# Editing a minibinder against a bacterial peptidase A2 domain-containing protein

Target sequence: MAKTQRFAFTEGYDTFGVPDALPKLPLTLTYRNSSVDVSGLLDTGASVNVLPYTVGIQLGAIWEEQTTSVILAGNLAPVEARGLLVSAQIGSFEPVRLVFAWCLSDDVPLLLGRMNFFLEFDVCFYRADLAFEVHSKKE

Starting binder: PKKFTFEFEGYRIEVYQDEDDPNIYILDVYDAETGEYVTSKDIDASSDENFDQNYDLIQYLFGKENNPSEYEIEDRAAQLLILVLRGIEALQ

In silico complex, binder last:
């Protein structure tokens, strides 16, 4: 039975020396025969998962083989994207399929959004502890 | 009903929300050149099955020809899903 795993926020400091911590989730993405270790920002304001261009290239994806483009316009500047299905390994959970909007730009963050990260996982944020917990919905 | 329409690899697809269940979206598929109705598929936006629902539709539309690889079907299903999700958001 899959359970809960606890992760730390990614700590840093702003230009005023004030702590600035973000809920970045480490995960390993696999596309066909290639894997890449990445860190994704948990973002309930994002409608879809977002993948920077170079990460898709590192996974061995070929832009011209993903046949149809959309323009992402939510909280991001308009950017061309194409769908990319990957396997995601998070901690000790069973791998899951995540669909990313693979962007023709590296000026986007790697985002884990409502469709479909938050369909696969529930998250509890413990900001005062600088930690969050991820709960697998798989039974 | 309000519709979001796009073309996908020779098909024209219209997405609209179900009258009774706000989590269900219906995809009506037409031949883009002739305008003839081809099929329909329901997508449950609240379900982790929505990729498999897109996969099934792609398999129906493209699986008859040349025995495409599983990777080719998966790539198309991922492309369709992103367009569908955009449509769902536009309809909300």
């Amino acid at each position: 039975m899959a359970k809960t795993q606890r992760f730390a926020f990614t700590e840093g400091y702003d230009t005023f020396g004030v702590p600035d911590a973000l809920p970045k989730l480490p995960l390993t993405l696999t596309y066909r025969n290639s894997s890449v270790d990445v860190s994704g920002l948990l973002d309930t304001g994002a409608s879809v998962n977002v993948l920077p261009y170079t990460v898709g290239i590192q996974l061995g994806a070929i832009w011209e083989e993903q046949t149809t483009s959309v323009i992402l316009a939510g909280n991001l500047a308009p950017v061309e994207a194409r769908g990319l299905l990957v396997s995601a390994q998070i901690g000790s959970f069973e791998p899951v399929r995540l669909v990313f909007a693979w962007c023709l730009s590296d000026d986007v963050p790697l985002l884990l959004g409502r469709m479909n990260f938050f369909l696969e996982f529930d998250v509890c944020f413990y900001r005062a502890d600088l930690a969050f917990e991820v709960h697998s919905k798989k039974e | 009903p309000k519709k979001f329409t796009f073309e996908f690899e020779g098909y024209r697809i219209e997405v609209y929300q179900d009258e009774d269940d706000p989590n269900i979206y219906i995809l009506d598929v037409y031949d883009a050149e002739t305008g003839e109705y081809v099929t329909s598929k329901d997508i449950d936006a609240s379900s982790d099955e929505n990729f498999d629902q897109n996969y099934d539709l792609i398999q129906y539309l493209f699986g008859k020809e040349n025995n495409p690889s599983e990777y080719e079907i998966e790539d198309r299903a991922a492309q369709l899903l992103i367009l569908v999700l955009r449509g769902i958001e536009a309809l909300q």

All structures and changes in binding described here are computed, not measured.

## D52→A

Binder D52, in helix 1, forms a salt bridge with target R97. With alanine in its place, predicted binding goes down. The mutant cannot be placed reliably on the target, but losing the charge pair is a plausible cause. The starting binder remains the parent sequence.

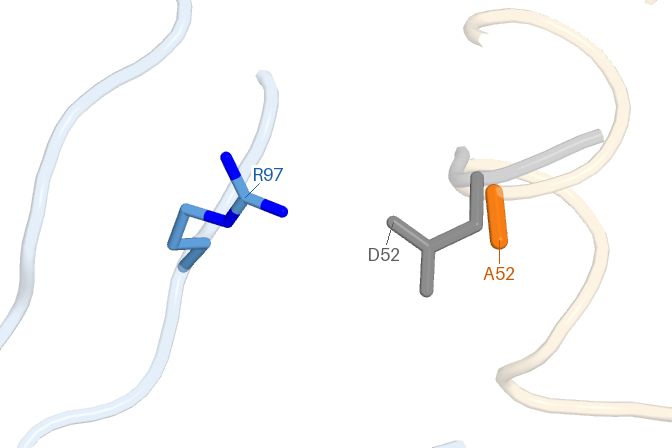
D52→A beside target R97, with the old side chain gray, the new one orange and target residues blue. Each close-up shows one of several predicted models, with close polar atoms joined by dashes; the text goes by what most predictions agree on, which may be fewer bonds.

## E9→D/D52→E/A78→E/E89→R

Binder E9 and E89 hydrogen-bond to target T67 and S47 respectively, D52 pairs with target R97, and A78 rests on target G83, L84 and L85. These edits are predicted to render the binder far less potent. No dependable complex emerges. Burying a charge at position 78 may hurt, but that edit is not isolated.

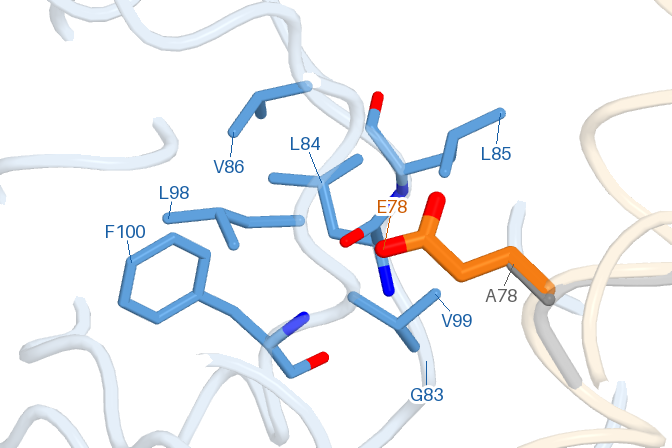
A78→E overlaid on the parent pose, near target G83, L84, L85 and V99.

## A45→I/L81→F

Binder loop residue A45 grazes target M115 and L119, while L81, in helix 2, contacts target V99. Applied to the parent sequence, the pair strongly favors modelled binding.

I45 now sits against target M115, and F81 spans target V99, M115 and N116. Binder N50 also reaches M115, and D48 no longer crowds the like charge of target E120. The larger hydrophobic side chains probably cover this patch better, though neither earns sole credit. Both are carried forward.

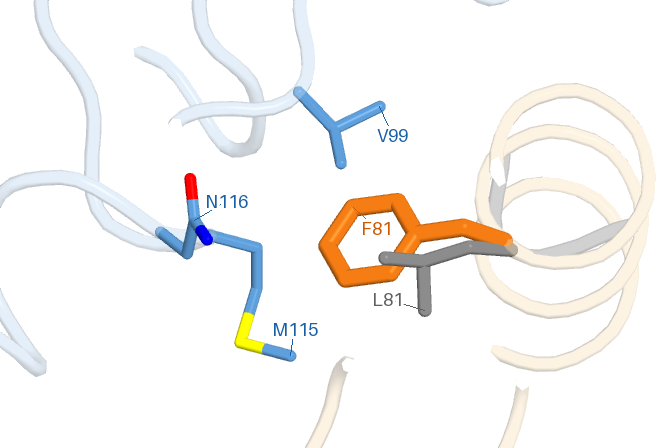
L81→F with target V99, M115 and N116.

## L83→K

Binder L83, in helix 2, lies against target T68 and V70. The complex bearing lysine is expected to be looser. K83 keeps those partners, but binder I82 loses target G83, and D48 again approaches target E120. The cost may therefore be indirect. The edit is dropped.

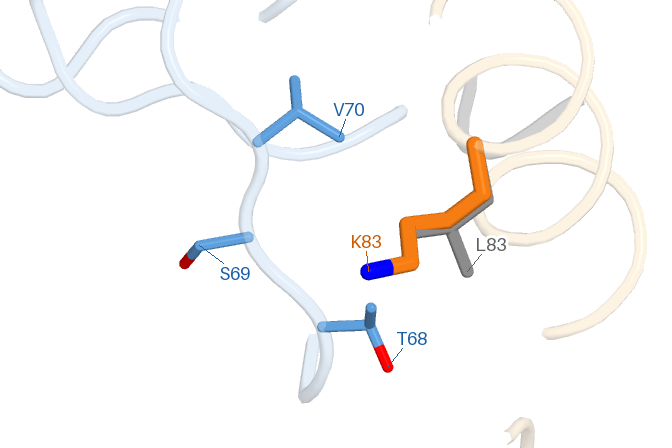
L83→K with target T68, S69 and V70.

## D75→E/I82→F

In helix 2, binder D75 hydrogen-bonds to target Y31 and pairs with target R32, while I82 nestles among target V70, G83, V99 and A101. For this mutant, computed binding strength shrinks.

Both positions retain their partners, and E75 adds a hydrogen bond to target Q66. However, the binder shifts, separating its F51 from target V99 and its E74 from target L85. The extra bulk may disturb the fit.

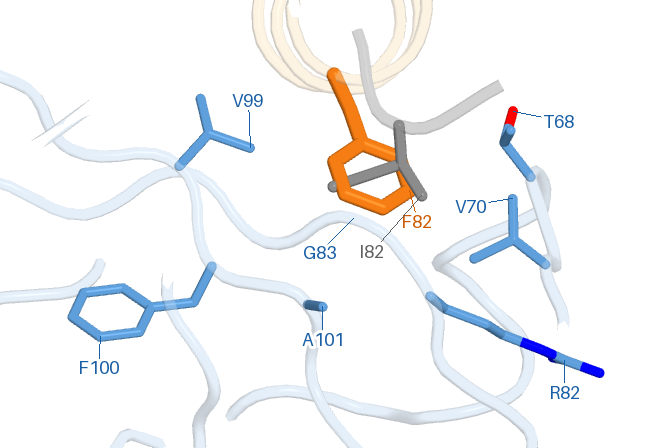
I82→F among target V70, G83, V99 and A101.

## Y71→S/D75→V/F81→N/L85→M

Along helix 2, binder Y71 and D75 engage target R32, F81 covers target V99, M115 and N116, and L85 meets target V48 and M115. The mutant is predicted to bind far less avidly than the parent sequence. Its placement is uncertain, but removing an acidic partner for R32 and stripping away aromatic surface could both contribute.

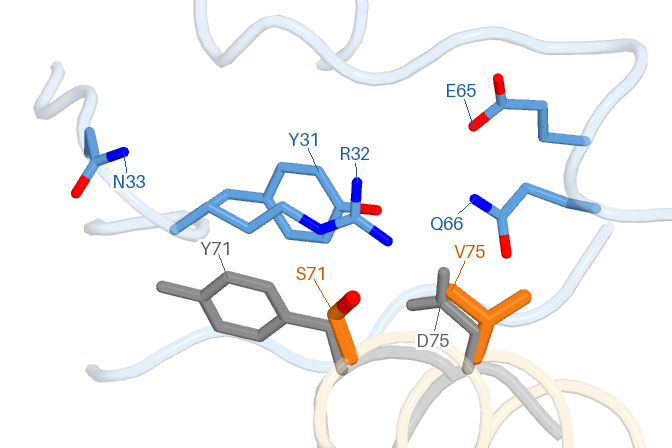
D75→V/Y71→S overlaid on the parent pose, near target Y31, R32 and Q66.

## I45→M/F51→M

Binder I45 contacts target M115, and F51, in helix 1, lies across target L85, R97 and V99. With methionine at both positions, predicted binding goes down sharply.

M45 keeps its partner, but M51 loses target R97, and binder F81 loses target N116. Flexible chains may brace this region less well than a branched chain and a ring.

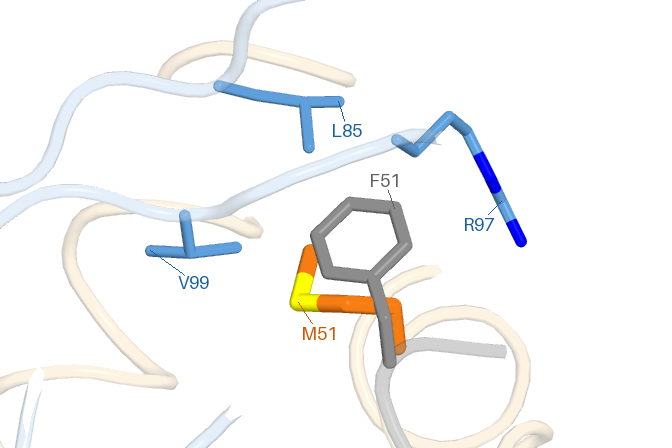
F51→M with target L85, R97 and V99.

## K41→F/G87→A

Neither binder K41, in strand 4, nor G87, in helix 2, touches the target consistently. The edits are expected to render the binder less potent. The new residues make no lasting contact either, so the interface does not explain the result.

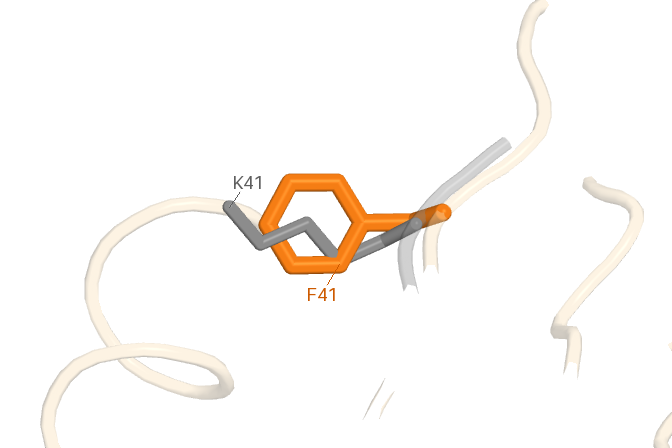
K41→F, with no target residue near enough to draw.

## D52→Y/Y71→W/L83→H/L85→Y

Binder D52 pairs with target R97, and Y71 leans on target R32. L83 contacts target T68 and V70, and L85 target V48 and M115. Together, the edits strongly disfavor modelled binding.

Y52 only brushes target R97, and Y85 loses target V48. A hydrogen bond from H83 to target T68 and a salt bridge from binder E74 to R97 apparently fail to compensate.

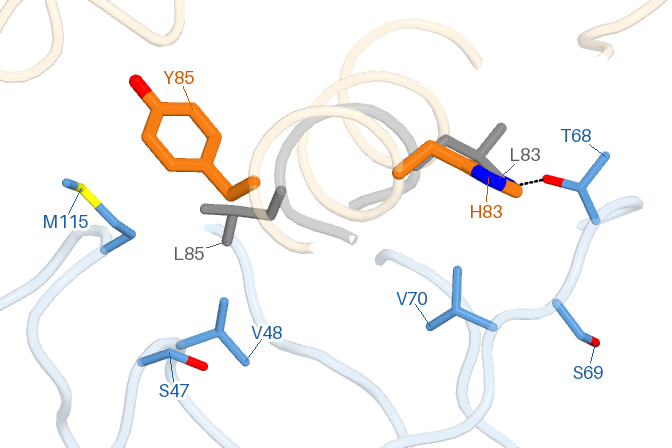
L83→H/L85→Y with target V48, T68, V70 and M115.

## E74→A

Binder E74, in helix 2, rests against target L85. The complex bearing alanine is predicted to be far looser. No trustworthy arrangement is found, but glutamate's methylene groups can cover a hydrophobic neighbor, and alanine may be too short to do so.

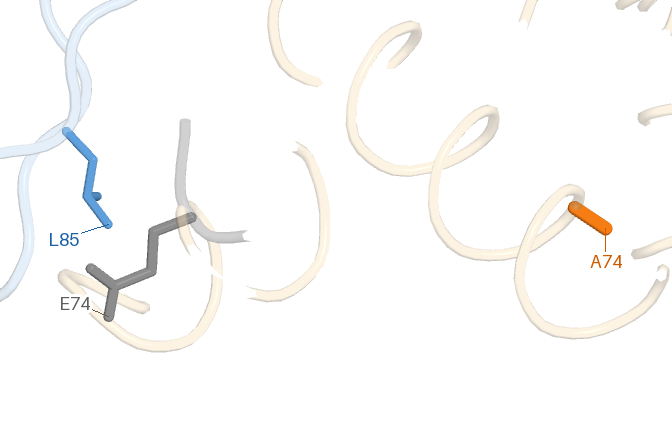
E74→A overlaid on the parent pose, beside target L85.

## S47→N/F81→L/L83→Q/L85→A

Binder loop residue S47 skims target L119, while F81, L83 and L85 together cover target V48, T68, V70, V99, M115 and N116. For this mutant, computed binding strength shrinks greatly.

L81 retains only target V99, Q83 only target V70, and A85 only target M115, while N47 remains peripheral. Thinner hydrophobic packing along helix 2 is the likely cost.

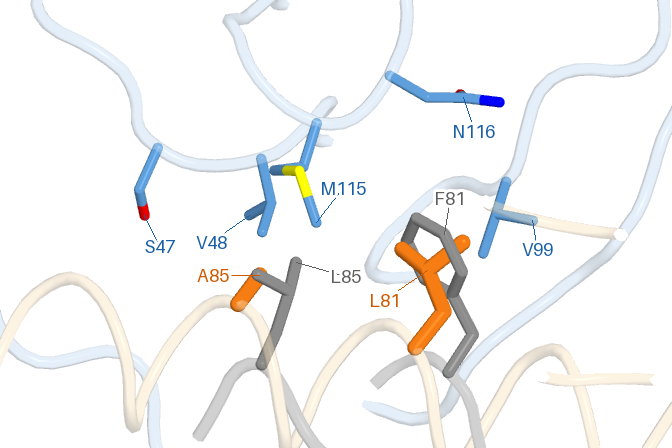
F81→L/L85→A with target V48, V99, M115 and N116.

## E89→R

Binder E89, near the end of helix 2, hydrogen-bonds to target S47. The arginine mutant is expected to bind far less avidly. It yields no reliable structure, but a longer, positive side chain probably suits poorly a site where a carboxylate accepted a hydrogen bond.

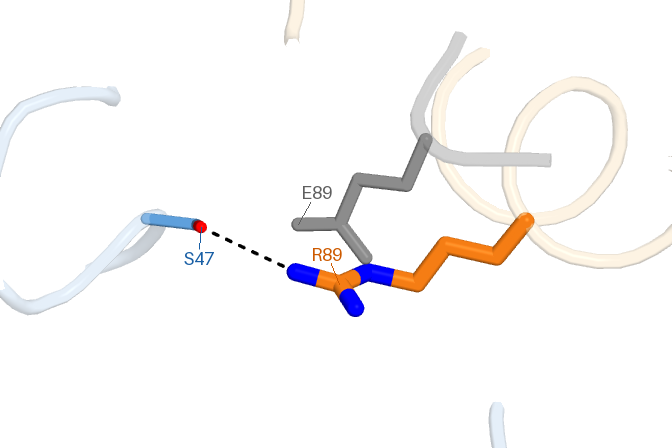
E89→R beside target S47.

## A78→T

Binder A78, in helix 2, sits against the target strand at G83, L84 and L85. With threonine, predicted binding goes down steeply. T78 keeps only target G83, and the binder shifts, pulling its Y71 off target R32. There seems to be too little room for a branched side chain.

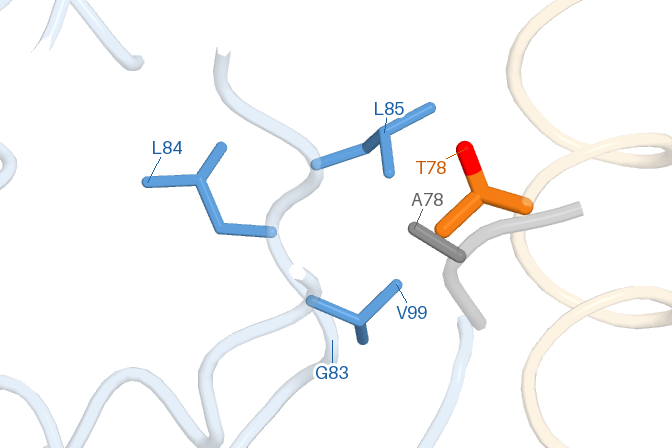
A78→T with target G83, L84, L85 and V99.

## D48→N

Binder D48, in a loop, makes only glancing contact with target L119 and E120. Applied to the parent sequence, which still carries just A45→I/L81→F, asparagine favors modelled binding.

N48 settles against both target residues and hydrogen-bonds to E120. Replacing an acid with a similarly sized amide probably turns repulsion into attraction. The edit is carried forward.

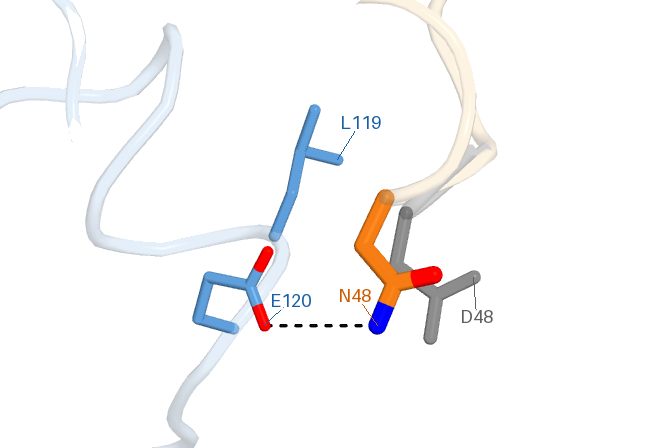
D48→N with target L119 and E120.

## S46→T/E74→A

Binder loop residue S46 grazes target L119, and E74 contacts target L85. The complex bearing both edits is predicted to be far looser.

T46 remains marginal, and A74 scarcely reaches its partner. Binder I45, F81 and I82 lose target M115, N116 and A101 respectively. Given its earlier result alone, E74→A is the likelier cause.

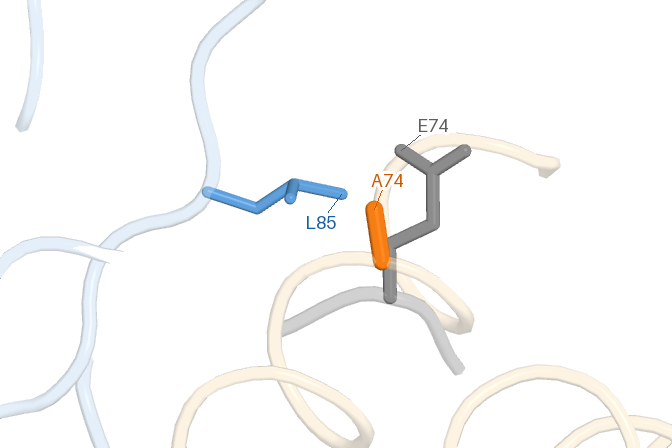
E74→A beside target L85.

## R86→V

Binder R86, in helix 2, lies against target V70. For the valine mutant, computed binding strength persists at about the same level. V86 keeps that contact, suggesting that nonpolar surface matters more here than charge. The parent sequence is unchanged.

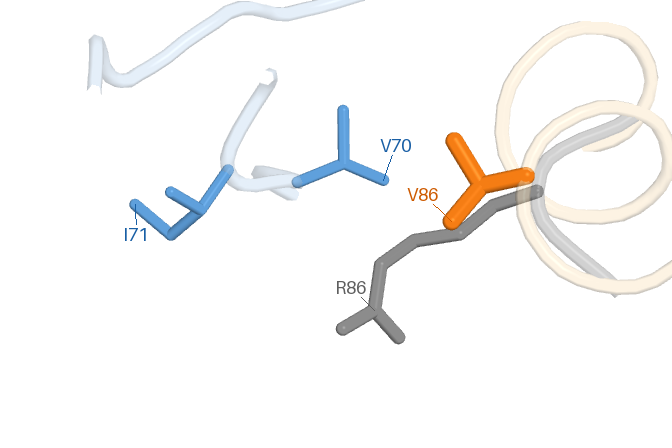
R86→V with target V70 and I71.

## N50→I/N54→F/L83→K/R86→V

In helix 1, binder N50 brushes target M115 and L119, and N54 has no lasting partner. Binder L83 and R86 share target V70, with L83 also on target T68. This mutant is expected to bind more avidly than the parent sequence.

K83 adds a hydrogen bond to the backbone of target S69, and V86 reaches target V48, V70 and L72. Binder Q79 gains hydrogen bonds to the target backbone at T67 and T68, while I50 and F54 make little or no contact.

A closer fit along this stretch may explain the gain. Alone, L83→K hurt an earlier parent and R86→V was neutral, so their effects appear to depend on context. All four edits are carried forward.

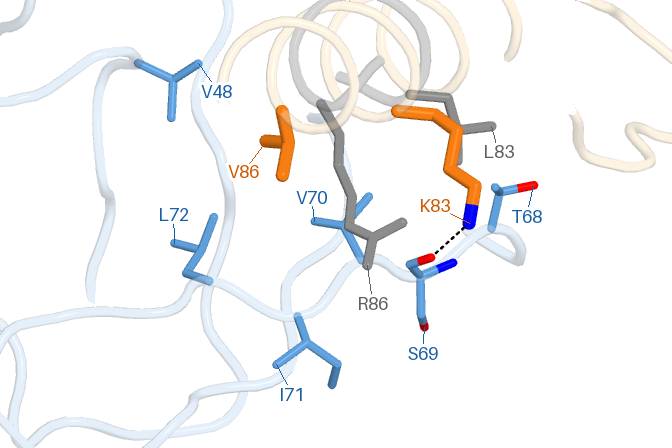
L83→K/R86→V with target V48, T68, S69, V70 and L72.

## Y71→I

Binder Y71, early in helix 2, leans on target R32. Isoleucine is predicted to leave the binder about equally potent. I71 hardly reaches that arginine, suggesting that the ring's contact adds little. The edit is not kept.

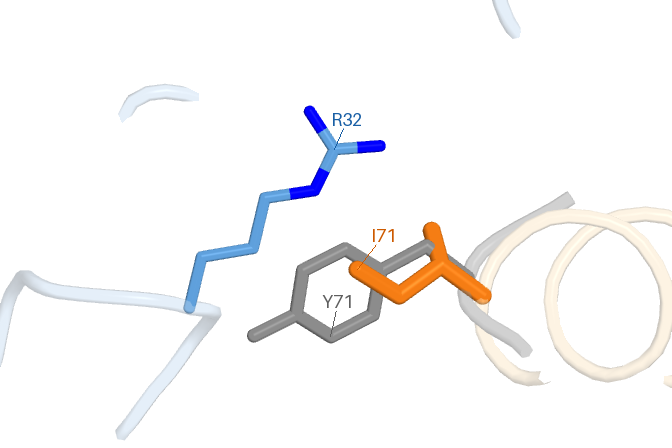
Y71→I beside target R32.

## What this target wants from a binder

The best design carries A45→I/D48→N/N50→I/N54→F/L81→F/L83→K/R86→V. Its interface is confidently modelled, and its predicted binding is far better than that of the start.

Final binder: PKKFTFEFEGYRIEVYQDEDDPNIYILDVYDAETGEYVTSKDIDISSNEIFDQFYDLIQYLFGKENNPSEYEIEDRAAQLFIKVLVGIEALQ

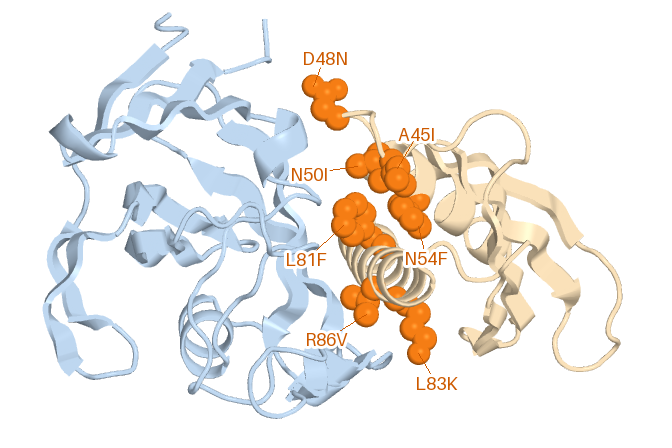
The final complex, with the target pale blue, the binder pale orange and side chains that differ from the start as orange spheres.

The predictions favor a largely hydrophobic face on binder helix 2. Small A78 fits against target L84 and L85, aromatic F81 spans target V99 and M115, and aliphatic I82, L85 and V86 cover target V48, V70, L72, A101 and M115. Binder I45 and F51 extend this surface, and the long side chain of E74 reaches target L85.

Around this core, they favor acidic binder residues at 52, 75 and 89, which in the final model pair with target R97, R32 and R114 respectively, and a neutral amide at 48, near target E120. Binder positions 71 and 86 tolerate some change, while lysine at 83 is favored only alongside its accompanying edits.

They argue against enlarging binder A78, trimming D52 or E74 to alanine, and reversing the charge of E89. With less certainty, because those edits came in groups, they also disfavor extra bulk at 82 and losing the rings at 51 and 81.